Design review of a minibinder against an AlpA family transcriptional regulator

The target is an AlpA family transcriptional regulator from Pseudomonadota.

Target sequence: MKQEPRVTPTFLRLKHIIGDNKKNIQPIIPVSKSAWWDGIKRGIYPKPIKLSENMTVWRSDDIQKLVDDIVEANFQ

Starting binder sequence: SRLRRLLREYRRKRKSLPPEKYLEYSGEIVTFALKIGKLNRKFNKSKSKREKRRLEREMEKNMREILKALDKAQ

In silico complex, binder last:
């Protein structure tokens, strides 16, 4: 029986999702920090993982799915 | 229509991309997709045939930018 390899997701920090103009980091999802957290509260953006007390990240595959969903929604 | 053909081409190219490549170019893709959404809402509200054609051409331009981003990821 053939097993498909699992791709280990990478993790993204907030600045790489919503961008950071001061560090010249372009957003994937161009929303404000408050809009991002509000979207998580409302269930439209994926919940984070706390890797440590001061490290909050998102799975890259969750962000990929979010991008797919945004694209499809705006082609309607 | 041309927009539907471009959407089918997007879906075809999207399926063939590894996840990390898609994510690398996704900022551009989301930027243009959001513009298409705004234009489509204006298109649906417009009663002018001339304005509808203009909006459709603008949506096609943005869709072609998405396809360019996918081509860079190949």
């Amino acid at each position: 029986m053939k097993q498909e390899p699992r791709v280990t997701p990478t993790f993204l920090r907030l600045k790489h999702i919503i961008g950071d103009n001061k560090k010249n980091i372009q957003p994937i999802i161009p929303v404000s920090k408050s809009a991002w957290w509000d979207g998580i509260k409302r269930g439209i953006y994926p919940k984070p993982i706390k890797l440590s007390e001061n490290m909050t990240v998102w799975r890259s595959d969750d962000i990929q799915k979010l991008v797919d969903d945004i694209v499809e929604a705006n082609f309607q | 229509s041309r927009l539907r053909r471009l959407l089918r081409e997007y879906r075809r190219k999207r399926k063939s991309l590894p996840p990390e490549k898609y994510l690398e170019y996704s900022g551009e893709i989301v930027t243009f997709a959001l513009k298409i959404g705004k234009l489509n809402r204006k298109f649906n509200k417009s009663k002018s045939k001339r304005e509808k054609r203009r909006l459709e051409r603008e949506m096609e331009k943005n869709m072609r930018e998405i396809l360019k981003a996918l081509d860079k990821a190949q």

All structures and binding effects here are computed, and only experiments could confirm them.

Replacing Ala33 with Asp, in the binder's second helix, is predicted to weaken binding greatly. Alanine rests against target Val71, whereas the variant cannot be placed reliably on the target. Burying a charge against that nonpolar side chain is probably costly.

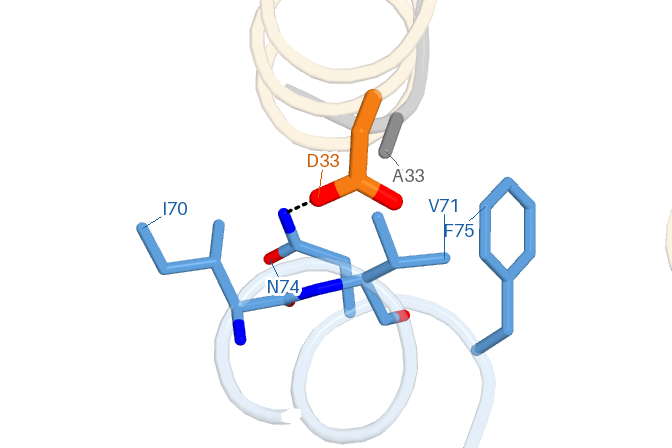
Ala33 to Asp beside target Ile70, Val71, Asn74 and Phe75, with the old side chain gray, the new one orange and target residues blue. Here and below, any dashes link polar atoms that lie close in one sampled model; only those that persist from model to model count as bonds in the text.

With Ile29 to Met, in the same helix, predicted binding is reduced. Isoleucine grazes target Val71, and methionine only brushes target Val67, so the more flexible chain seems to gain little in return.

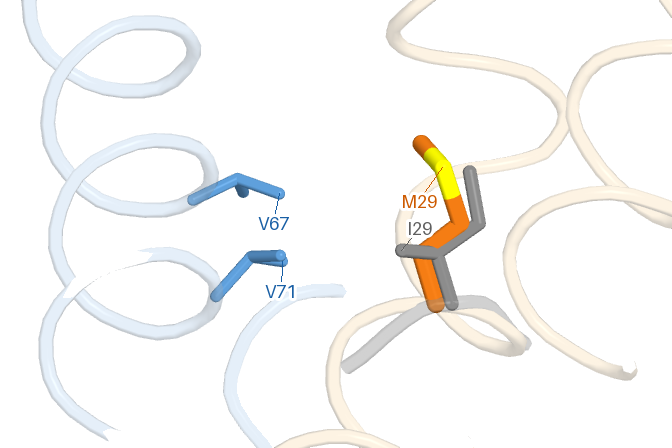
Ile29 to Met near target Val67 and Val71.

Tyr22 to Phe, early in the second helix, is predicted to boost binding. Both rings lie against target Gln64, Val67 and Asp68, but phenylalanine lacks the hydroxyl that hydrogen-bonds to Asp68. That bond may not repay the cost of stripping water from its partners. This variant becomes the current lead.

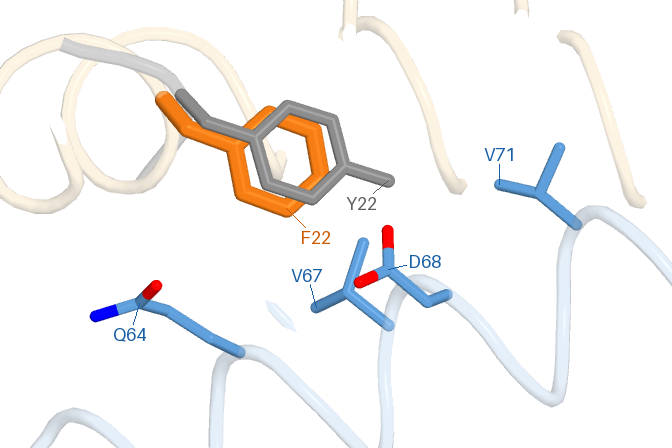
Tyr22 to Phe with target Gln64, Val67, Asp68 and Val71.

The Leu34 to Arg variant is predicted to bind more tightly. At this second-helix position, leucine touches Pro30 in a target loop, while arginine donates a hydrogen bond to that proline's backbone. Binder Ser26 also bonds to the backbone of target Ile28, and binder Tyr10 reaches target Phe75, although some packing along the target helix is lost. A better hold on the loop may explain the gain. Arg34 joins Phe22 in the current lead.

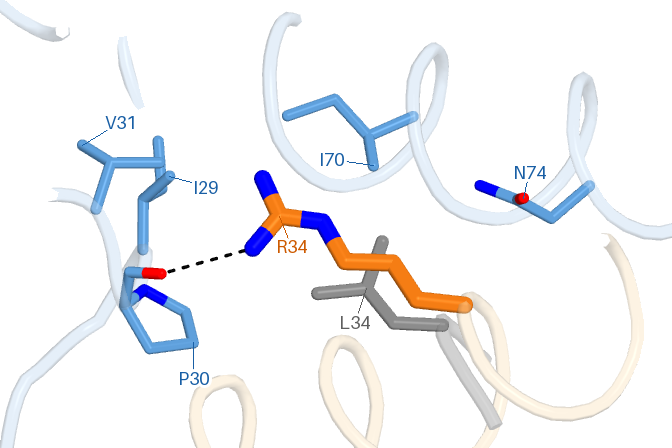
Leu34 to Arg beside target Ile29, Pro30 and Val31.

Leu23 to Asn, in the second helix, is predicted to diminish binding. Leucine lies against target Gln64; asparagine hydrogen-bonds to it and touches target Ile28, while binder Phe22 loses contact with target Asp68. A polar amide may suit this partly nonpolar patch less well.

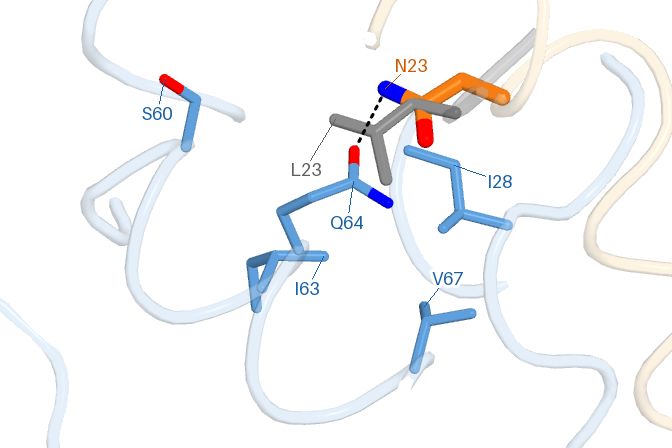
Leu23 to Asn among target Ile28, Ile63 and Gln64.

Combining Tyr10 to Ile, in the first helix, with Leu23 to Asn makes the design far less likely to bind, by the model. Tyrosine spans target Val71 and Phe75, whereas isoleucine holds no lasting contact, and Asn23 only skims target Leu12 and Ile28. Since Asn23 alone costs less, losing the aromatic ring's reach probably adds to the damage.

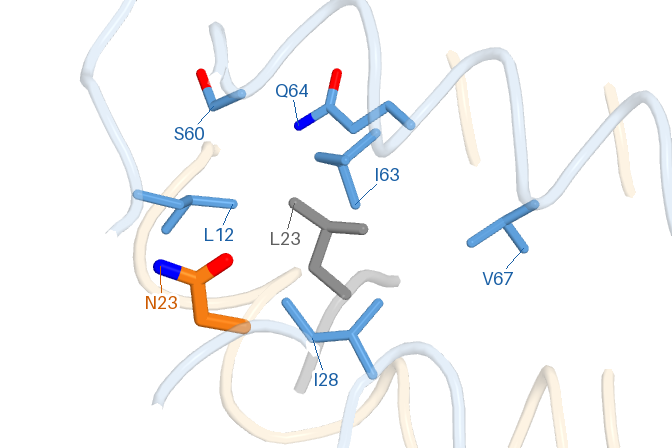
Leu23 to Asn in the paired variant, near target Leu12, Ile28 and Gln64.

Arg11 to His, in the first helix, is predicted to weaken binding. Arginine's salt bridge to target Glu72 gives way to a hydrogen bond and packing. Histidine is shorter and mostly neutral, which likely makes it a poorer partner for a carboxylate.

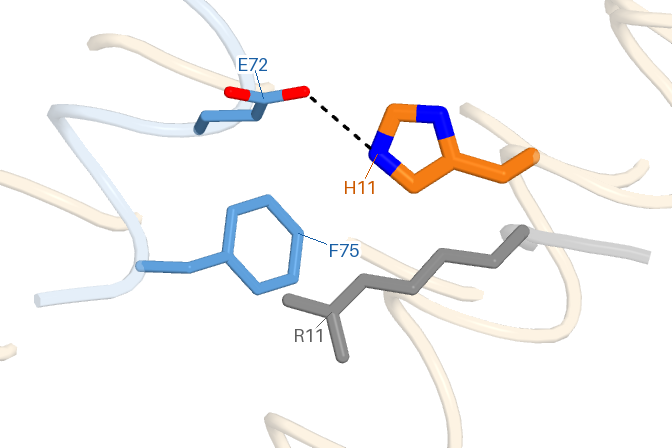
Arg11 to His with target Glu72 and Phe75.

For Arg14 to Lys, a turn further along, predicted binding is reduced. Both residues form a salt bridge with target Asp68, so charge alone seems insufficient. Arginine's broad, forked end may offer better geometry, and binder Phe22 also loses its contact with that aspartate.

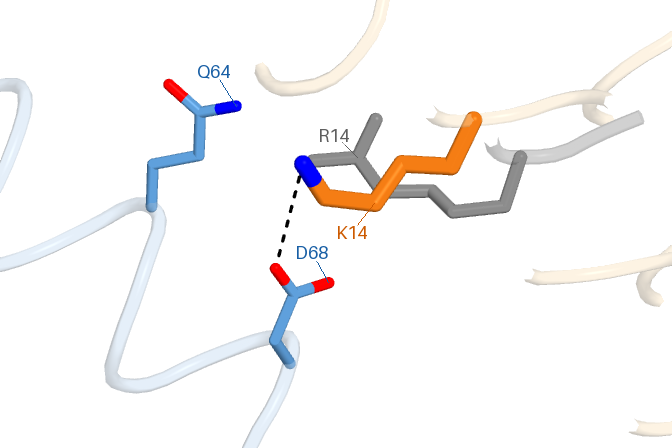
Arg14 to Lys with target Gln64 and Asp68.

A variant carrying Phe22 to Arg and Ala33 to Val is predicted to bind more weakly. The ring's packing against target Val67 and Asp68 disappears, and arginine only grazes target Gln64. Valine keeps alanine's contact with target Val71 and adds Ile70 and Asn74. Either lost aromatic packing or added bulk could be responsible.

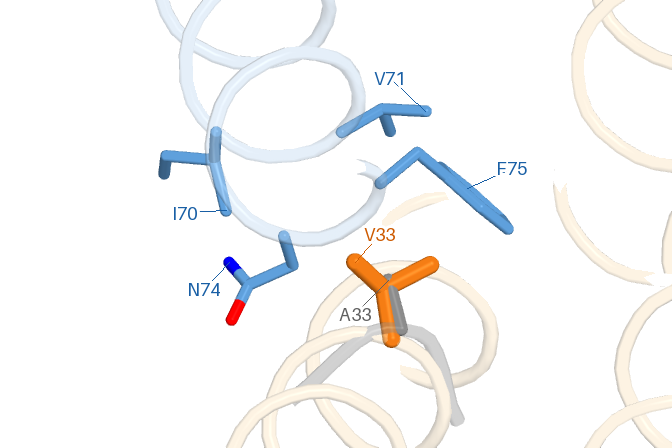
Ala33 to Val beside target Ile70, Val71, Asn74 and Phe75.

Gly27 to Tyr, in the second helix, is predicted to diminish binding sharply. Glycine makes a backbone-to-backbone hydrogen bond with target Ile28. Tyrosine instead lies across target Gln26, Pro27 and Pro30, and binder Ser26 loses its own bond to the loop. The large ring probably prevents the close approach that glycine allows.

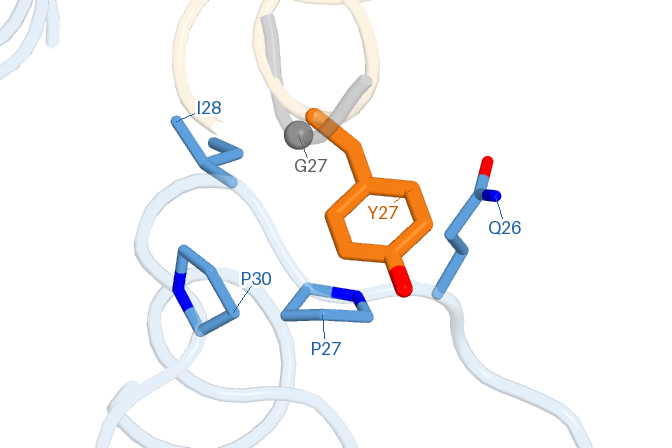
Gly27 to Tyr with target Gln26, Pro27, Ile28 and Pro30.

With Arg14 to Leu, the design is far less likely to bind, by the model. Leucine cannot form the salt bridge to target Asp68, and no dependable bound arrangement emerges. This suggests that the charge pair helps anchor the first helix.

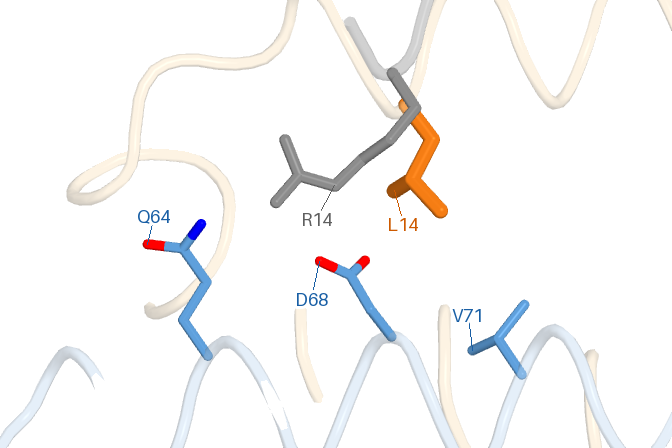
Arg14 to Leu, overlaid on the earlier design's pose, with target Gln64, Asp68 and Val71.

Arg14 to Asn is predicted to weaken binding greatly. Asparagine hydrogen-bonds to target Asp68 in place of the salt bridge. Taken with lysine and leucine, this suggests that the site needs positive charge most, and benefits further from arginine's shape.

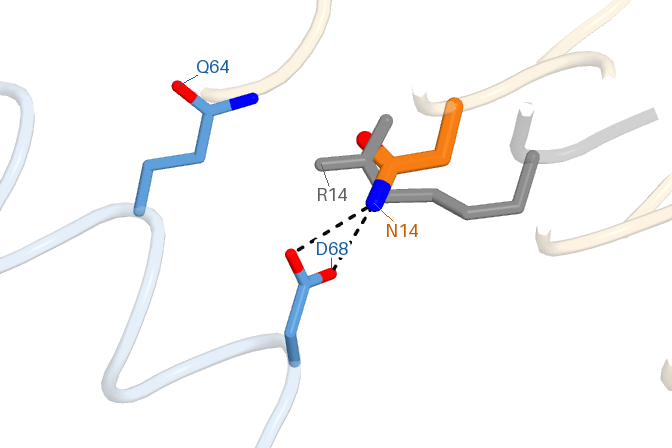
Arg14 to Asn with target Gln64 and Asp68.

For Ala33 to Leu, predicted binding is much reduced. Leucine extends beyond target Val71 to Asn74 and Phe75, but binder Tyr10 loses target Phe75, and binder Ser26 and Gly27 lose their bonds to target Ile28. Extra bulk here appears to unsettle the fit elsewhere.

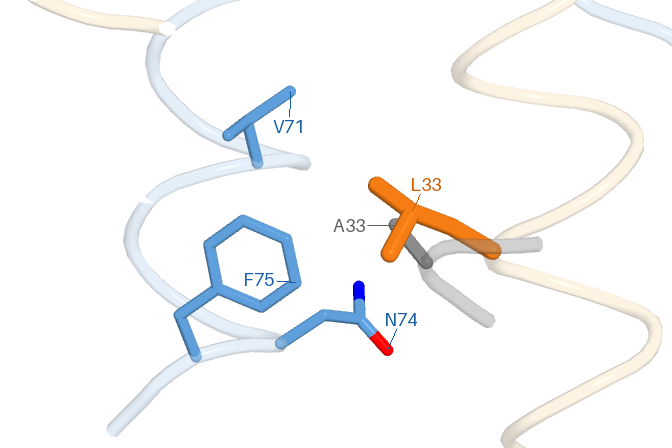
Ala33 to Leu beside target Val71, Asn74 and Phe75.

The Ala33 to Tyr variant is predicted to bind far more weakly. The model finds no convincing placement for it, plausibly because a ring cannot fit where alanine's methyl group meets target Val71.

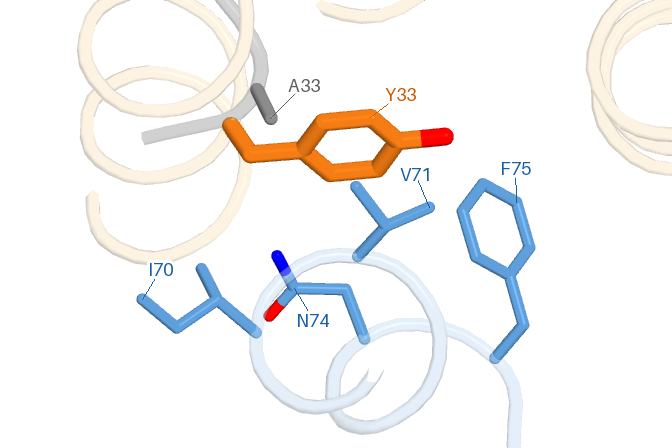
Ala33 to Tyr near target Ile70, Val71, Asn74 and Phe75.

Ala33 to Ile is predicted to diminish binding, though less than leucine does. Isoleucine likewise touches target Val71, Asn74 and Phe75, while binder Tyr10 loses that phenylalanine and binder Ser26 loses its loop hydrogen bond. Even among nonpolar side chains, alanine's small size seems preferred.

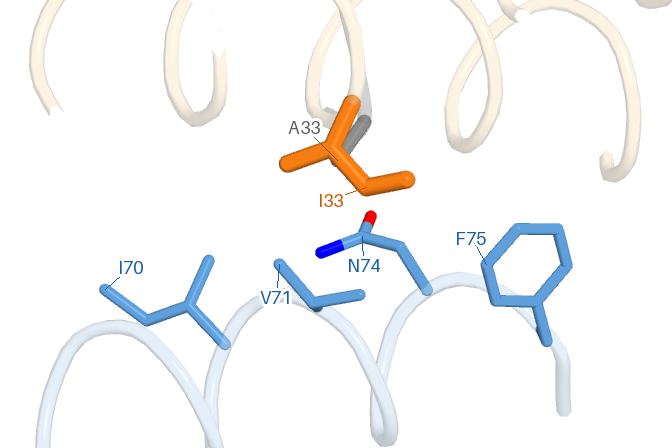
Ala33 to Ile with target Ile70, Val71, Asn74 and Phe75.

Together, Leu7 to Lys in the first helix and Leu17 to Val in the following loop are predicted to strengthen binding. Lysine's long chain preserves leucine's packing against target Phe75 and adds a hydrogen bond to its backbone. Neither residue at position 17 stays in contact with the target. Binder Leu23 gains packing against target Ile28 and Ile63, while binder Ser26 and Gly27 give up their loop hydrogen bonds, so those bonds are apparently dispensable here. The lysine's new bond may help, but neither replacement is tested alone. Both enter the current lead.

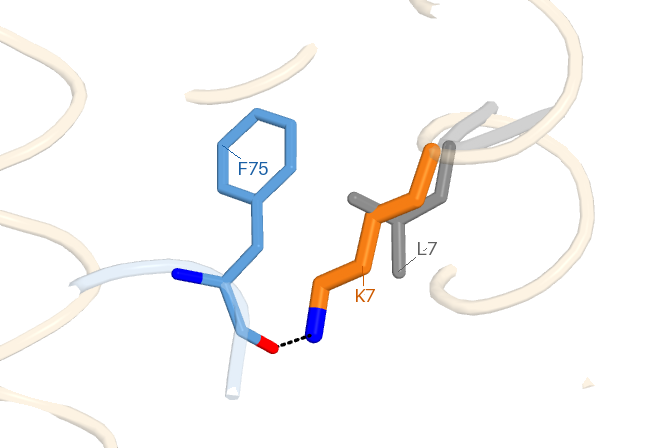
Leu7 to Lys beside target Phe75.

With Tyr10 to Phe, predicted binding is essentially unchanged. Either ring covers target Val71 and Phe75, suggesting that the hydroxyl contributes little. The current lead keeps tyrosine.

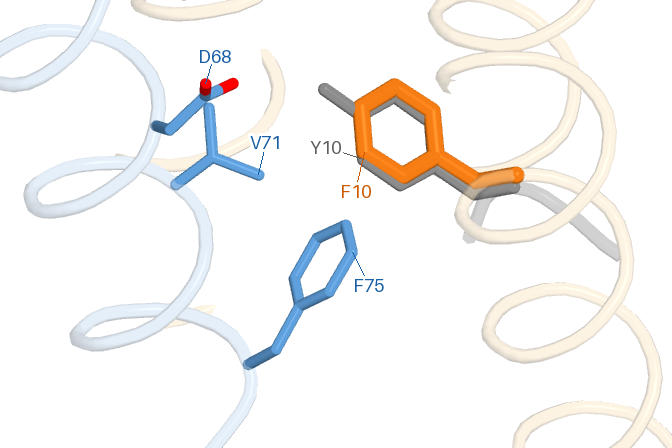
Tyr10 to Phe with target Asp68, Val71 and Phe75.

Val30 to Gln, in the second helix, is predicted to weaken binding severely. Valine sits against target Pro30. Glutamine instead touches target Val67 and hydrogen-bonds to the backbone of target Ile28, while binder Arg34 loses its bond to the loop. A longer, polar side chain probably fits poorly in these nonpolar surroundings.

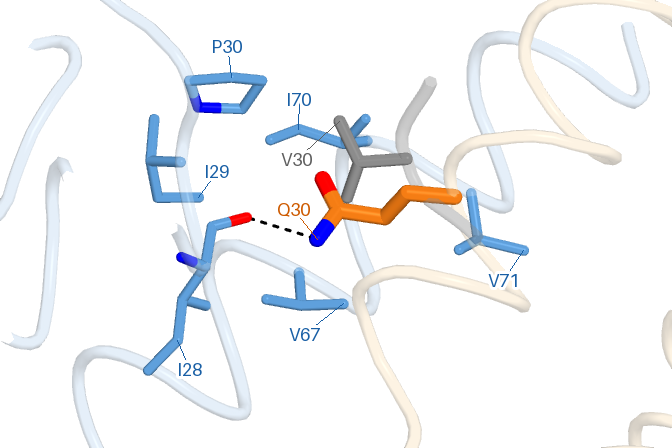
Val30 to Gln among target Ile28, Pro30 and Val67.

Pairing Leu23 to Ile with Ala33 to Gln leaves the design less likely to bind, by the model. Isoleucine keeps target Ile63 and Gln64 but trades Ile28 for Ser60. Glutamine retains target Val71 and adds hydrogen bonding to target Asn74. Lost loop packing or bulk at position 33 could outweigh that gain, and the pair does not separate them.

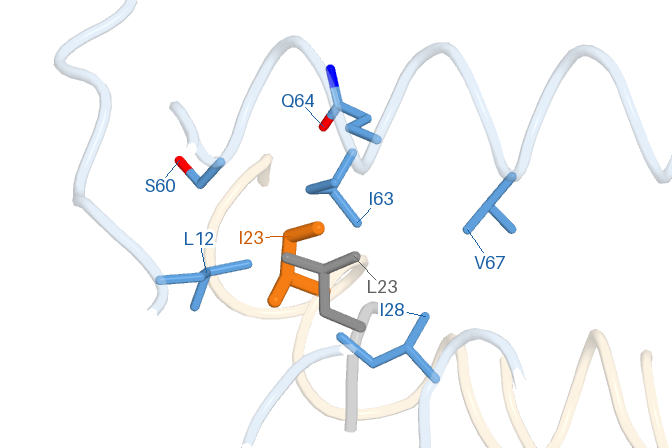
Leu23 to Ile among target Ile28, Ser60, Ile63 and Gln64.

The best design overall carries Leu7 to Lys, Leu17 to Val, Tyr22 to Phe and Leu34 to Arg. It is predicted to bind much more tightly than the starting design, and its interface is modelled with confidence.

Final binder sequence: SRLRRLKREYRRKRKSVPPEKFLEYSGEIVTFARKIGKLNRKFNKSKSKREKRRLEREMEKNMREILKALDKAQ

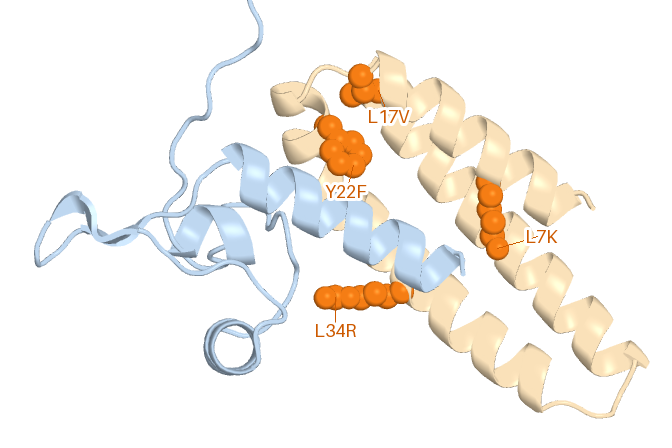
The final complex, with the target pale blue, the binder pale orange and side chains that differ from the start as orange spheres.

The predictions favor a binder that covers the target's nonpolar helical stripe of Val67, Val71 and Phe75 and pairs with the acids beside it. On the binder's first helix, that means arginine at 14 for target Asp68, arginine at 11 for target Glu72, and tyrosine or phenylalanine at 10. Lysine at 7, reaching target Phe75, is favored in company with valine at 17. On the second helix, they favor phenylalanine at 22 against target Val67, leucine at 23 by target Ile28 and Ile63, and valine at 30 and arginine at 34 to meet target Pro30 through packing and a backbone hydrogen bond.

Binder positions 27 and 33 fare best kept small, as glycine and alanine. The predictions argue against bulk at either, negative charge at 33, polar amides at 23 or 30, and giving up the arginines at 11 and 14, even when a replacement makes new contacts of its own.